Target, a two-component system response regulator from an Alphaproteobacteria bacterium (possibly one domain of it): MSKSVLIVEDNALVIEMYRSALRTLDVDVFEARNGQDALTLAAKHQPDLVLMDILLPGDSGYDVLKQMRASPGGGHPVVLAVTTAATKADAAKVANAGFNGLIPKPINIQNFIETVRRNLAG
Starting binder, a 67-residue minibinder: SKEYEKEIRKKLRKKAVLLFFNTAYDKGVAELYTDNELSEKFEEMFGKSSNIEEFSKELEKFIKEQQ

A model of the two together, with the target as the first chain:
């Protein structure tokens, strides 16, 4: 049926931006504003794709990913890091941590939509 | 009615959010602010605007002030 996306982001306006951008895609969207909610919603809804802000207040996106991957029965979502990382070395660090890719900040909204579509297709 | 006006405002907000981020990112202005500061700027401009044309004018003014 329809694919699902979990957004892990603490800023409400940025979440609104992501929801509005994803409106053109036929996807269910869930939101978490901290690592604990992200783990809870990922276990509950088993999203196909997770958009993970690496820098969350009080949480590390790296730690959240590690815990998410350690959850048996939680599936294996595609997890994209949302990050200010700009270099090839930064991208390698993100991949080495187990992220399936990254979306650089500042976000290009058209590139964001294309990246999400691509990662939901396969 | 209040409910009808809320729905119109909600639809306007969705359009304004996308316009704000598309423009701020494209013009390199988003790099100058934290997400919280961007949120404050958006709310200030949106609060002054009754339609997308007014919001666009506020946004254009904001972008110009950064250059």
């Amino acid at each position: 049926m329809s694919k699902s996306v979990l957004i892990v982001e603490d800023n409400a306006l940025v979440i609104e931006m992501y929801r509005s951008a994803l409106r053109t895609l036929d996807v269910d969207v869930f939101e978490a504003r901290n690592g604990q909610d992200a783990l809870t919603l990922a276990a509950k809804h088993q999203p196909d794709l997770v958009l993970m802000d690496i820098l969350l207040p009080g949480d590390s996106g790296y730690d959240v990913l590690k815990q998410m991957r350690a959850s048996p029965g939680g599936g294996h979502p595609v997890v994209l890091a949302v990050t200010t990382a700009a270099t090839k070395a930064d991208a390698a660090k993100v991949a080495n941590a187990g992220f399936n890719g990254l979306i650089p900040k500042p976000i290009n909204i058209q590139n964001f939509i294309e990246t999400v579509r691509r990662n939901l297709a396969g | 009615s209040k409910e009808y006006e809320k729905e119109i405002r909600k639809k306007l907000r969705k359009k304004a959010v996308l316009l704000f981020f598309n423009t701020a990112y494209d013009k390199g202005v988003a790099e100058l602010y934290t997400d919280n500061e961007l949120s404050e700027k958006f709310e200030e401009m949106f609060g002054k605007s009754s339609n997308i044309e007014e919001f666009s004018k506020e946004l254009e003014k904001f972008i110009k002030e950064q250059q």

Response regulators are bacterial signalling proteins, typically switched by phosphorylation of an aspartate. The site used here has two parts. One is a target helix running from L13 to R23, with N11 in the loop just before it. The other is the loop K105 to N108, together with I109, which begins the next helix. The surface is mixed: L13, V14, M17, A21, P106, I107 and I109 offer greasy contact, while E16, R23 and K105 carry charge.

The binder lays its first helix along this site. R13 forms a salt bridge with the target's E16, and V17, L18, F21, N22 and Y25 pack against the surface. K14 sits near the target's R23, a like charge. From the rest of the binder, E31 packs on P106, D35 and N36 reach N11, and S39 and F42 meet L13. Nothing here has been tested at the bench: the structures and the verdicts on binding all come from computation.

The first design carries two mutations, E31→D+D35→A. In the starting binder, E31 packs on the target's P106. D35, in a loop, forms a salt bridge with K105 and packs on N11 and V14, but it also lies near two target acids, E9 and D53. The design is predicted to bind about as well as the start, so the start remains the working design. D31 now only grazes P106, and A35 keeps N11 through packing and a hydrogen bond from its own backbone. Perhaps losing the salt bridge is offset by losing the repulsion from the two acids, though the pair of mutations can't be separated.

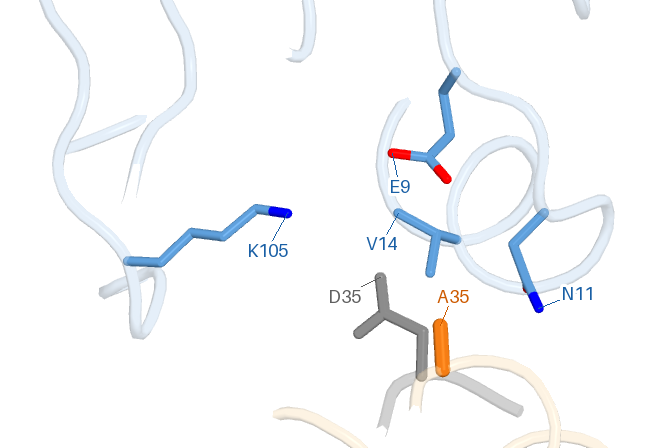
D35→A in close-up, with the old side chain gray, the new one orange, and the target's E9, N11, V14 and K105 blue. Here and below, any dashes link polar atoms that lie close in one sampled model; some don't hold up in repeat predictions, and the text doesn't count them.

The next design is S39→N. S39, on the third helix, hydrogen-bonds to the target's N11 and packs on L13. Predicted binding is essentially unchanged, and the mutation is not kept. N39 makes the same two contacts, which fits one small polar residue standing in for another. The modelled pose does shift: L18 trades S20 for M17, F21 trades M17 for N11, and N22 trades I109 for P106.

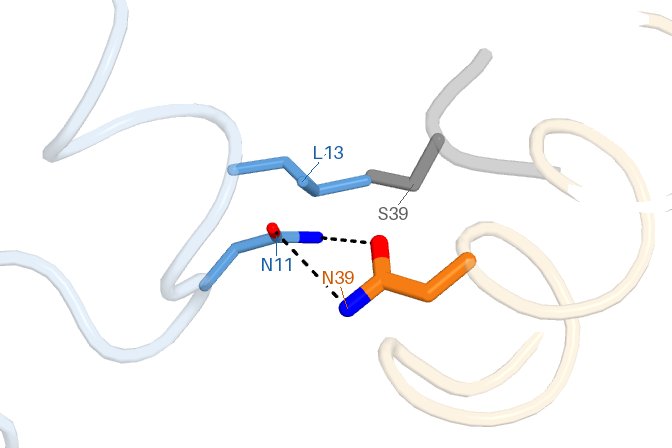
S39→N in close-up, with the target's N11 and L13.

Now take Y25→N+L38→V, still on the starting binder. Y25 packs on the target's M17, P106 and I107, while L38 touches L13 only lightly. Again the prediction hardly moves, and the working design stays as it was. N25 still packs on P106, and its side chain gains a hydrogen bond to the backbone of I107; V38 touches L13 as lightly as leucine did. The new polar contact may make up for the lost ring, but a joint test cannot show that.

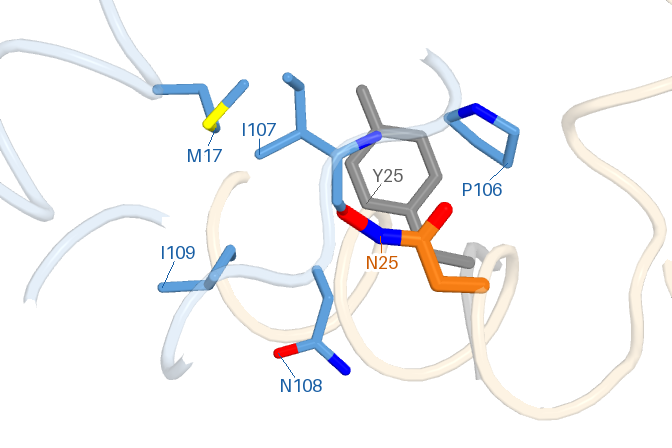
Y25→N in close-up, with the target's M17, P106, I107, N108 and I109.

K14→S changes one residue on the first helix. K14 is a positive side chain held close to the target's R23, also positive, and has no favorable contact of its own. This design is predicted to bind far better, and S14 is carried forward into a new working design. The serine hydrogen-bonds to both S20 and R23 of the target. The likely reason is simple: a repulsion is gone, and a small polar group suits a polar corner.

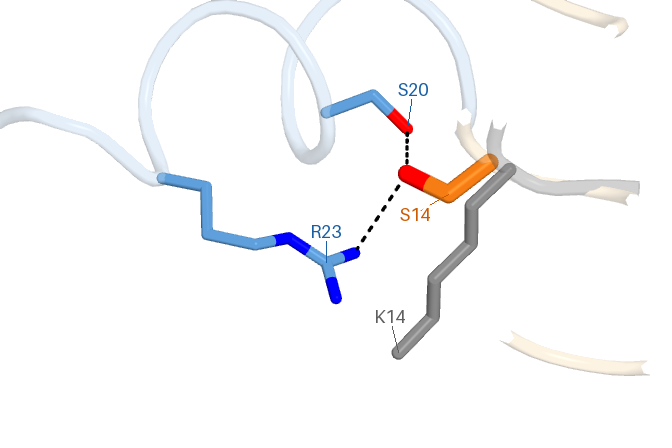
K14→S in close-up, with the target's S20 and R23.

The next design is L18→A+E31→Y. In the working design, L18 packs on the target's S20, A21 and I109, and E31 lightly touches P106. The design is predicted to bind far worse and is dropped. The model no longer settles on a dependable placement, so there are no new contacts to read. Cutting leucine down to alanine removes greasy bulk from the middle of the helix, a plausible cause, but the tyrosine at 31 may share the blame.

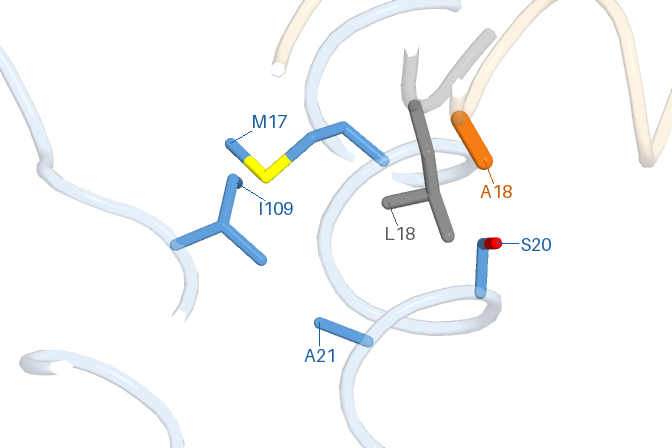
L18→A in close-up, with the target's M17, S20, A21 and I109.

E31→G tests position 31 alone. The glutamate, on the second helix, makes only slight contact with the target's P106. The design is predicted to bind worse, and E31 stays. Glycine has no steady contact with the target. So small a lost contact hardly explains the drop; glycine also tends to loosen helices, which may matter more.

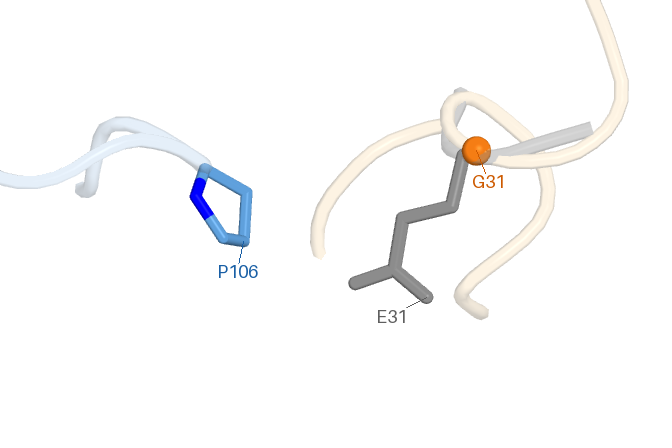
E31→G in close-up, with the target's P106.

In N22→H, the residue being replaced packs on the target's I109 from the first helix. The prediction comes out level, so N22 is retained. H22 touches I109 only lightly. Both side chains are polar and face a greasy neighbor, so perhaps neither has much to gain there.

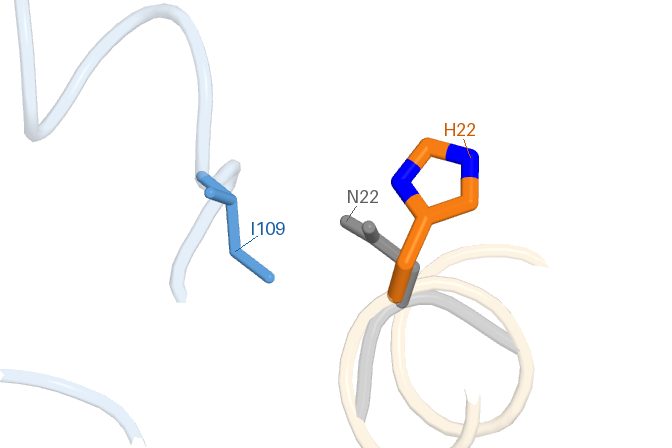
N22→H in close-up, with the target's I109.

R13→H+F42→V alters two helices at once. R13 forms the salt bridge with the target's E16, and F42 packs on L13. The design is predicted to bind far worse, and the working design is unchanged. No trustworthy pose emerges, so the new contacts are unknown. Histidine is a weaker partner for an acid than arginine, and valine is smaller than phenylalanine; either loss, or both, could be responsible.

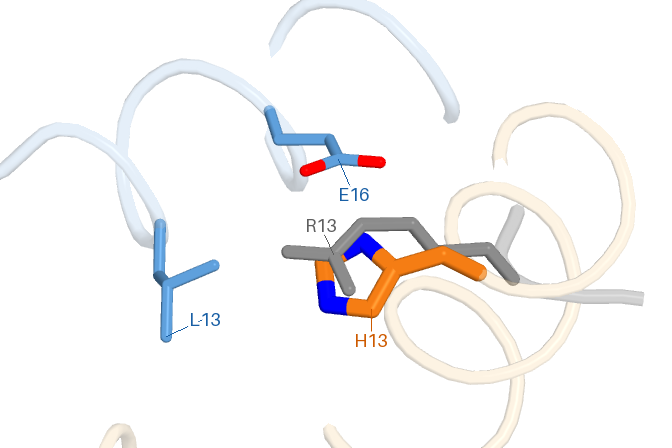
R13→H in close-up, with the target's L13 and E16.

D26→E+L38→V brings back a mutation seen earlier, in new company. D26 has no steady contact with the target, and L38 only skims L13. This design is predicted to bind better, so E26 and V38 both join S14 in the working design. Neither new residue makes a steady contact itself. The changes appear elsewhere: R13 now packs on E16, F20 on L13 and Y25 on N108, while Y25 lets go of M17, and D35 moves away from E9 and loses a backbone hydrogen bond to N11. The gain looks indirect, and it can't be assigned to either mutation.

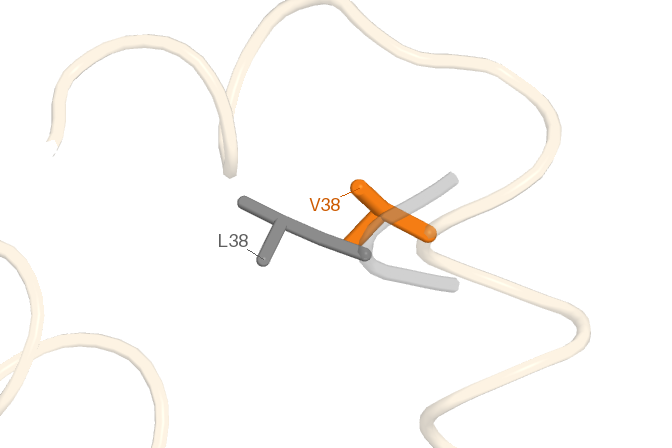
L38→V in close-up, with no target residue close enough to be drawn.

F21→E+F42→L comes next. F21 packs on the target's L13, V14 and M17, and F42 packs on L13. The result is a design predicted to bind far worse, and both phenylalanines stay. Once more the model gives no reliable pose. Putting a negative charge where an aromatic ring met three greasy residues is a likely cause, though the change at 42 came with it.

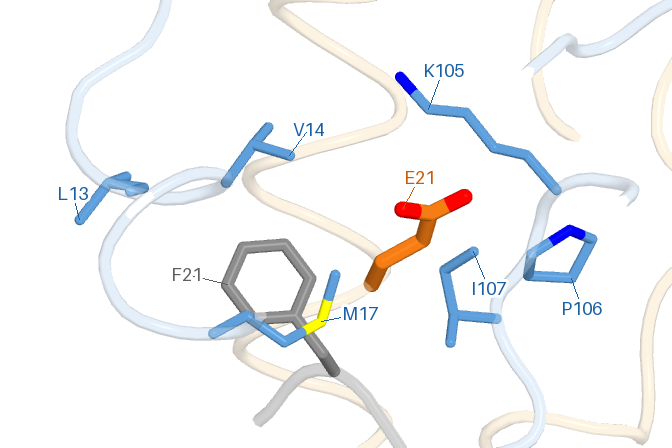
F21→E in close-up, with the target's L13, V14, M17, K105, P106 and I107.

Y25→L returns to a familiar position, this time alone. In the working design, Y25 packs on the target's P106, I107 and N108. With leucine the design is predicted to bind worse, and the tyrosine is kept. L25 still packs on P106 and N108 but loses I107, and Y33 drops its packing on K105. Leucine is greasy but lacks the aromatic ring and the hydroxyl, which may be what is missed.

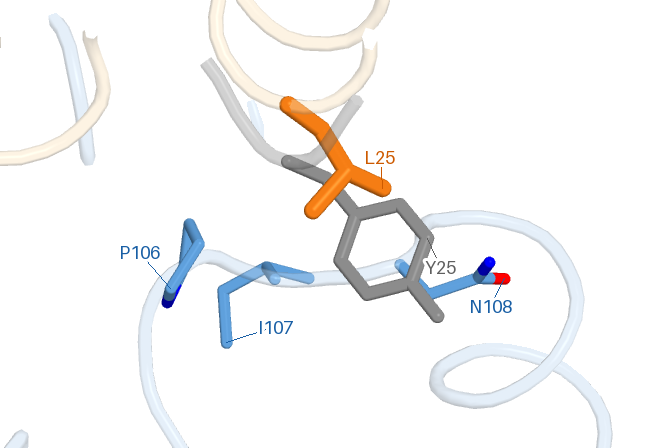
Y25→L in close-up, with the target's P106, I107 and N108.

V17→L lengthens a greasy side chain that packs on the target's E16 and M17. Predicted binding stays about the same, and V17 is retained. L17 packs on L13 and E16 instead, while F20 loses L13 and Y33 loses M17. The extra bulk seems to rearrange contacts rather than add to them.

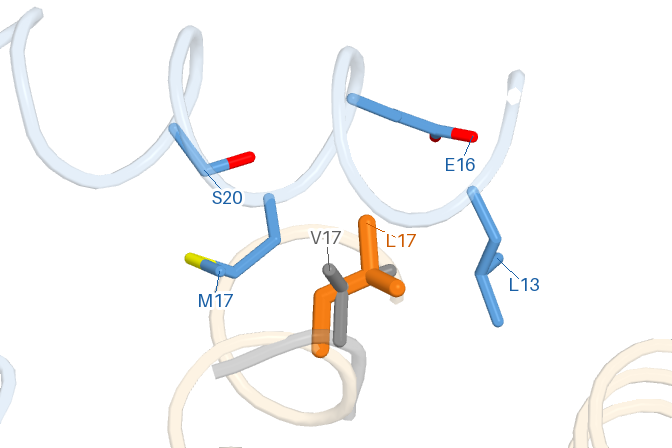
V17→L in close-up, with the target's L13, E16, M17 and S20.

Y33→N replaces a well-connected residue on the second helix. Y33 packs on the target's V14, M17, K105, P106 and I107; its side chain hydrogen-bonds to the backbone of I107, and its own backbone hydrogen-bonds to N11. The design is predicted to bind worse, so Y33 stays. N33 manages only light touches on V14, K105 and P106, and both hydrogen bonds are gone. A short polar side chain probably cannot cover what the large aromatic one did.

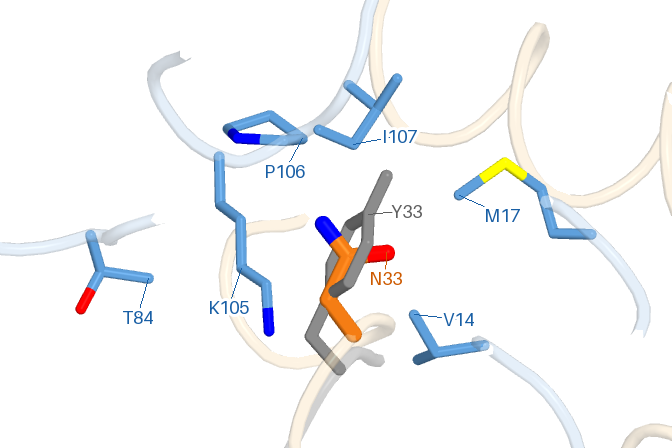
Y33→N in close-up, with the target's V14, M17, T84, K105, P106 and I107.

Q66→N lies near the end of the fourth helix, where Q66 has no steady contact with the target. No real difference is predicted, and Q66 is kept. N66 has no steady contact either, as one might expect of a mild swap away from the interface.

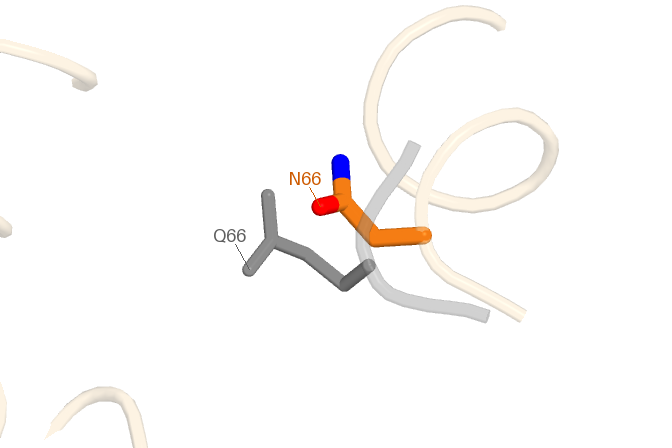
Q66→N in close-up, with no target residue close enough to be drawn.

V29→Y sits in the loop between the first two helices, where V29 just touches the target's P106. This design is predicted to bind better, and Y29 enters the working design alongside S14, E26 and V38. Yet Y29 touches P106 no more firmly than valine did. The one new contact is at a distance, where V38 now packs on L13. The contacts therefore give little account of the gain.

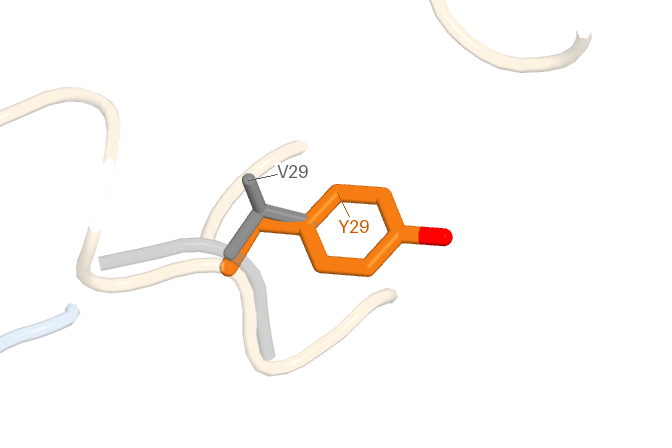
V29→Y in close-up, with no target residue close enough to be drawn.

Y25→Q tries a polar side chain at position 25. Y25 now packs on the target's P106, I107 and N108 and hydrogen-bonds to N108. The design is predicted to bind far worse, and the working design stands. Q25 still packs on the same three residues but lacks the hydrogen bond; elsewhere, S14 loses its bond to R23 and V38 its packing on L13. The missing aromatic ring fits this result, as it does the leucine one, though the contacts alone don't explain so large a drop.

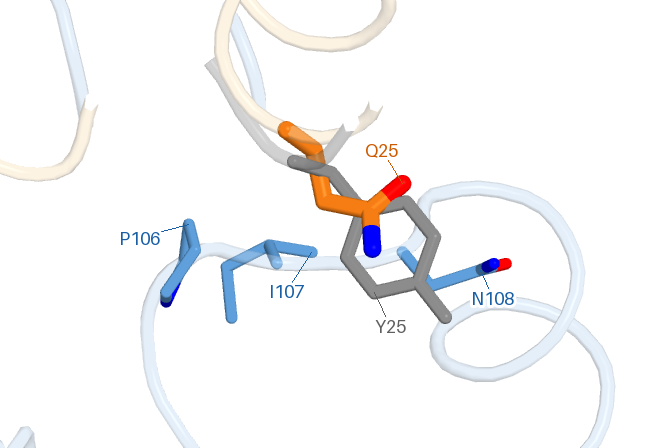
Y25→Q in close-up, with the target's P106, I107 and N108.

The best design is therefore the start plus K14→S, D26→E, L38→V and V29→Y, and it is predicted to bind far better than the start: SKEYEKEIRKKLRSKAVLLFFNTAYEKGYAELYTDNEVSEKFEEMFGKSSNIEEFSKELEKFIKEQQ

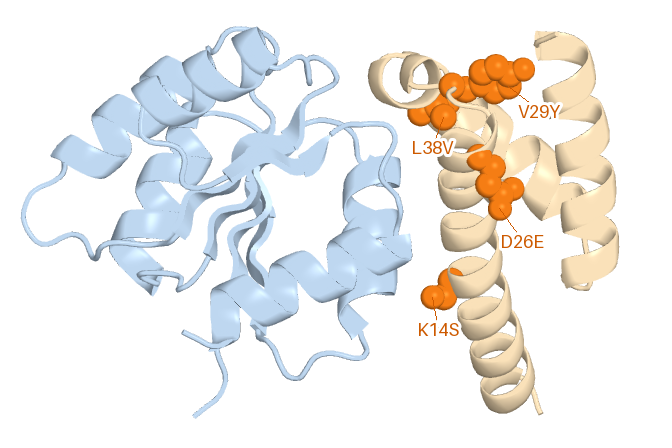
The whole final complex, with the target pale blue, the binder pale orange, and the side chains that differ from the start shown as orange spheres.

What does this target want from a binder? The predictions favor a first helix that is greasy where it meets L13, V14, M17, A21 and I109. L18 and F21 look like its anchors, and F42 adds cover over L13, although each of these was only tested alongside another mutation. V17 tolerates a change to leucine.

Charge should match the surface. An arginine at 13 suits E16, with the same caution about a joint test, while position 14, beside R23, favors a small polar serine over a lysine. That is the clearest single lesson here.

Against the K105 to N108 loop, the predictions favor tyrosines at 25 and 33. At 33, asparagine is predicted to be worse. At 25, leucine and glutamine both lose ground in improved designs, although asparagine, paired with L38→V, made little difference in the starting one. Keep glycine out of position 31.

Positions 22, 39 and 66 accept the similar residues tried. The gains from Y29 and from the E26 and V38 pair are worth keeping, but as predictions whose cause remains unclear. Above all, avoid placing positive charge beside R23, and be wary of trimming or charging the greasy face of the first helix.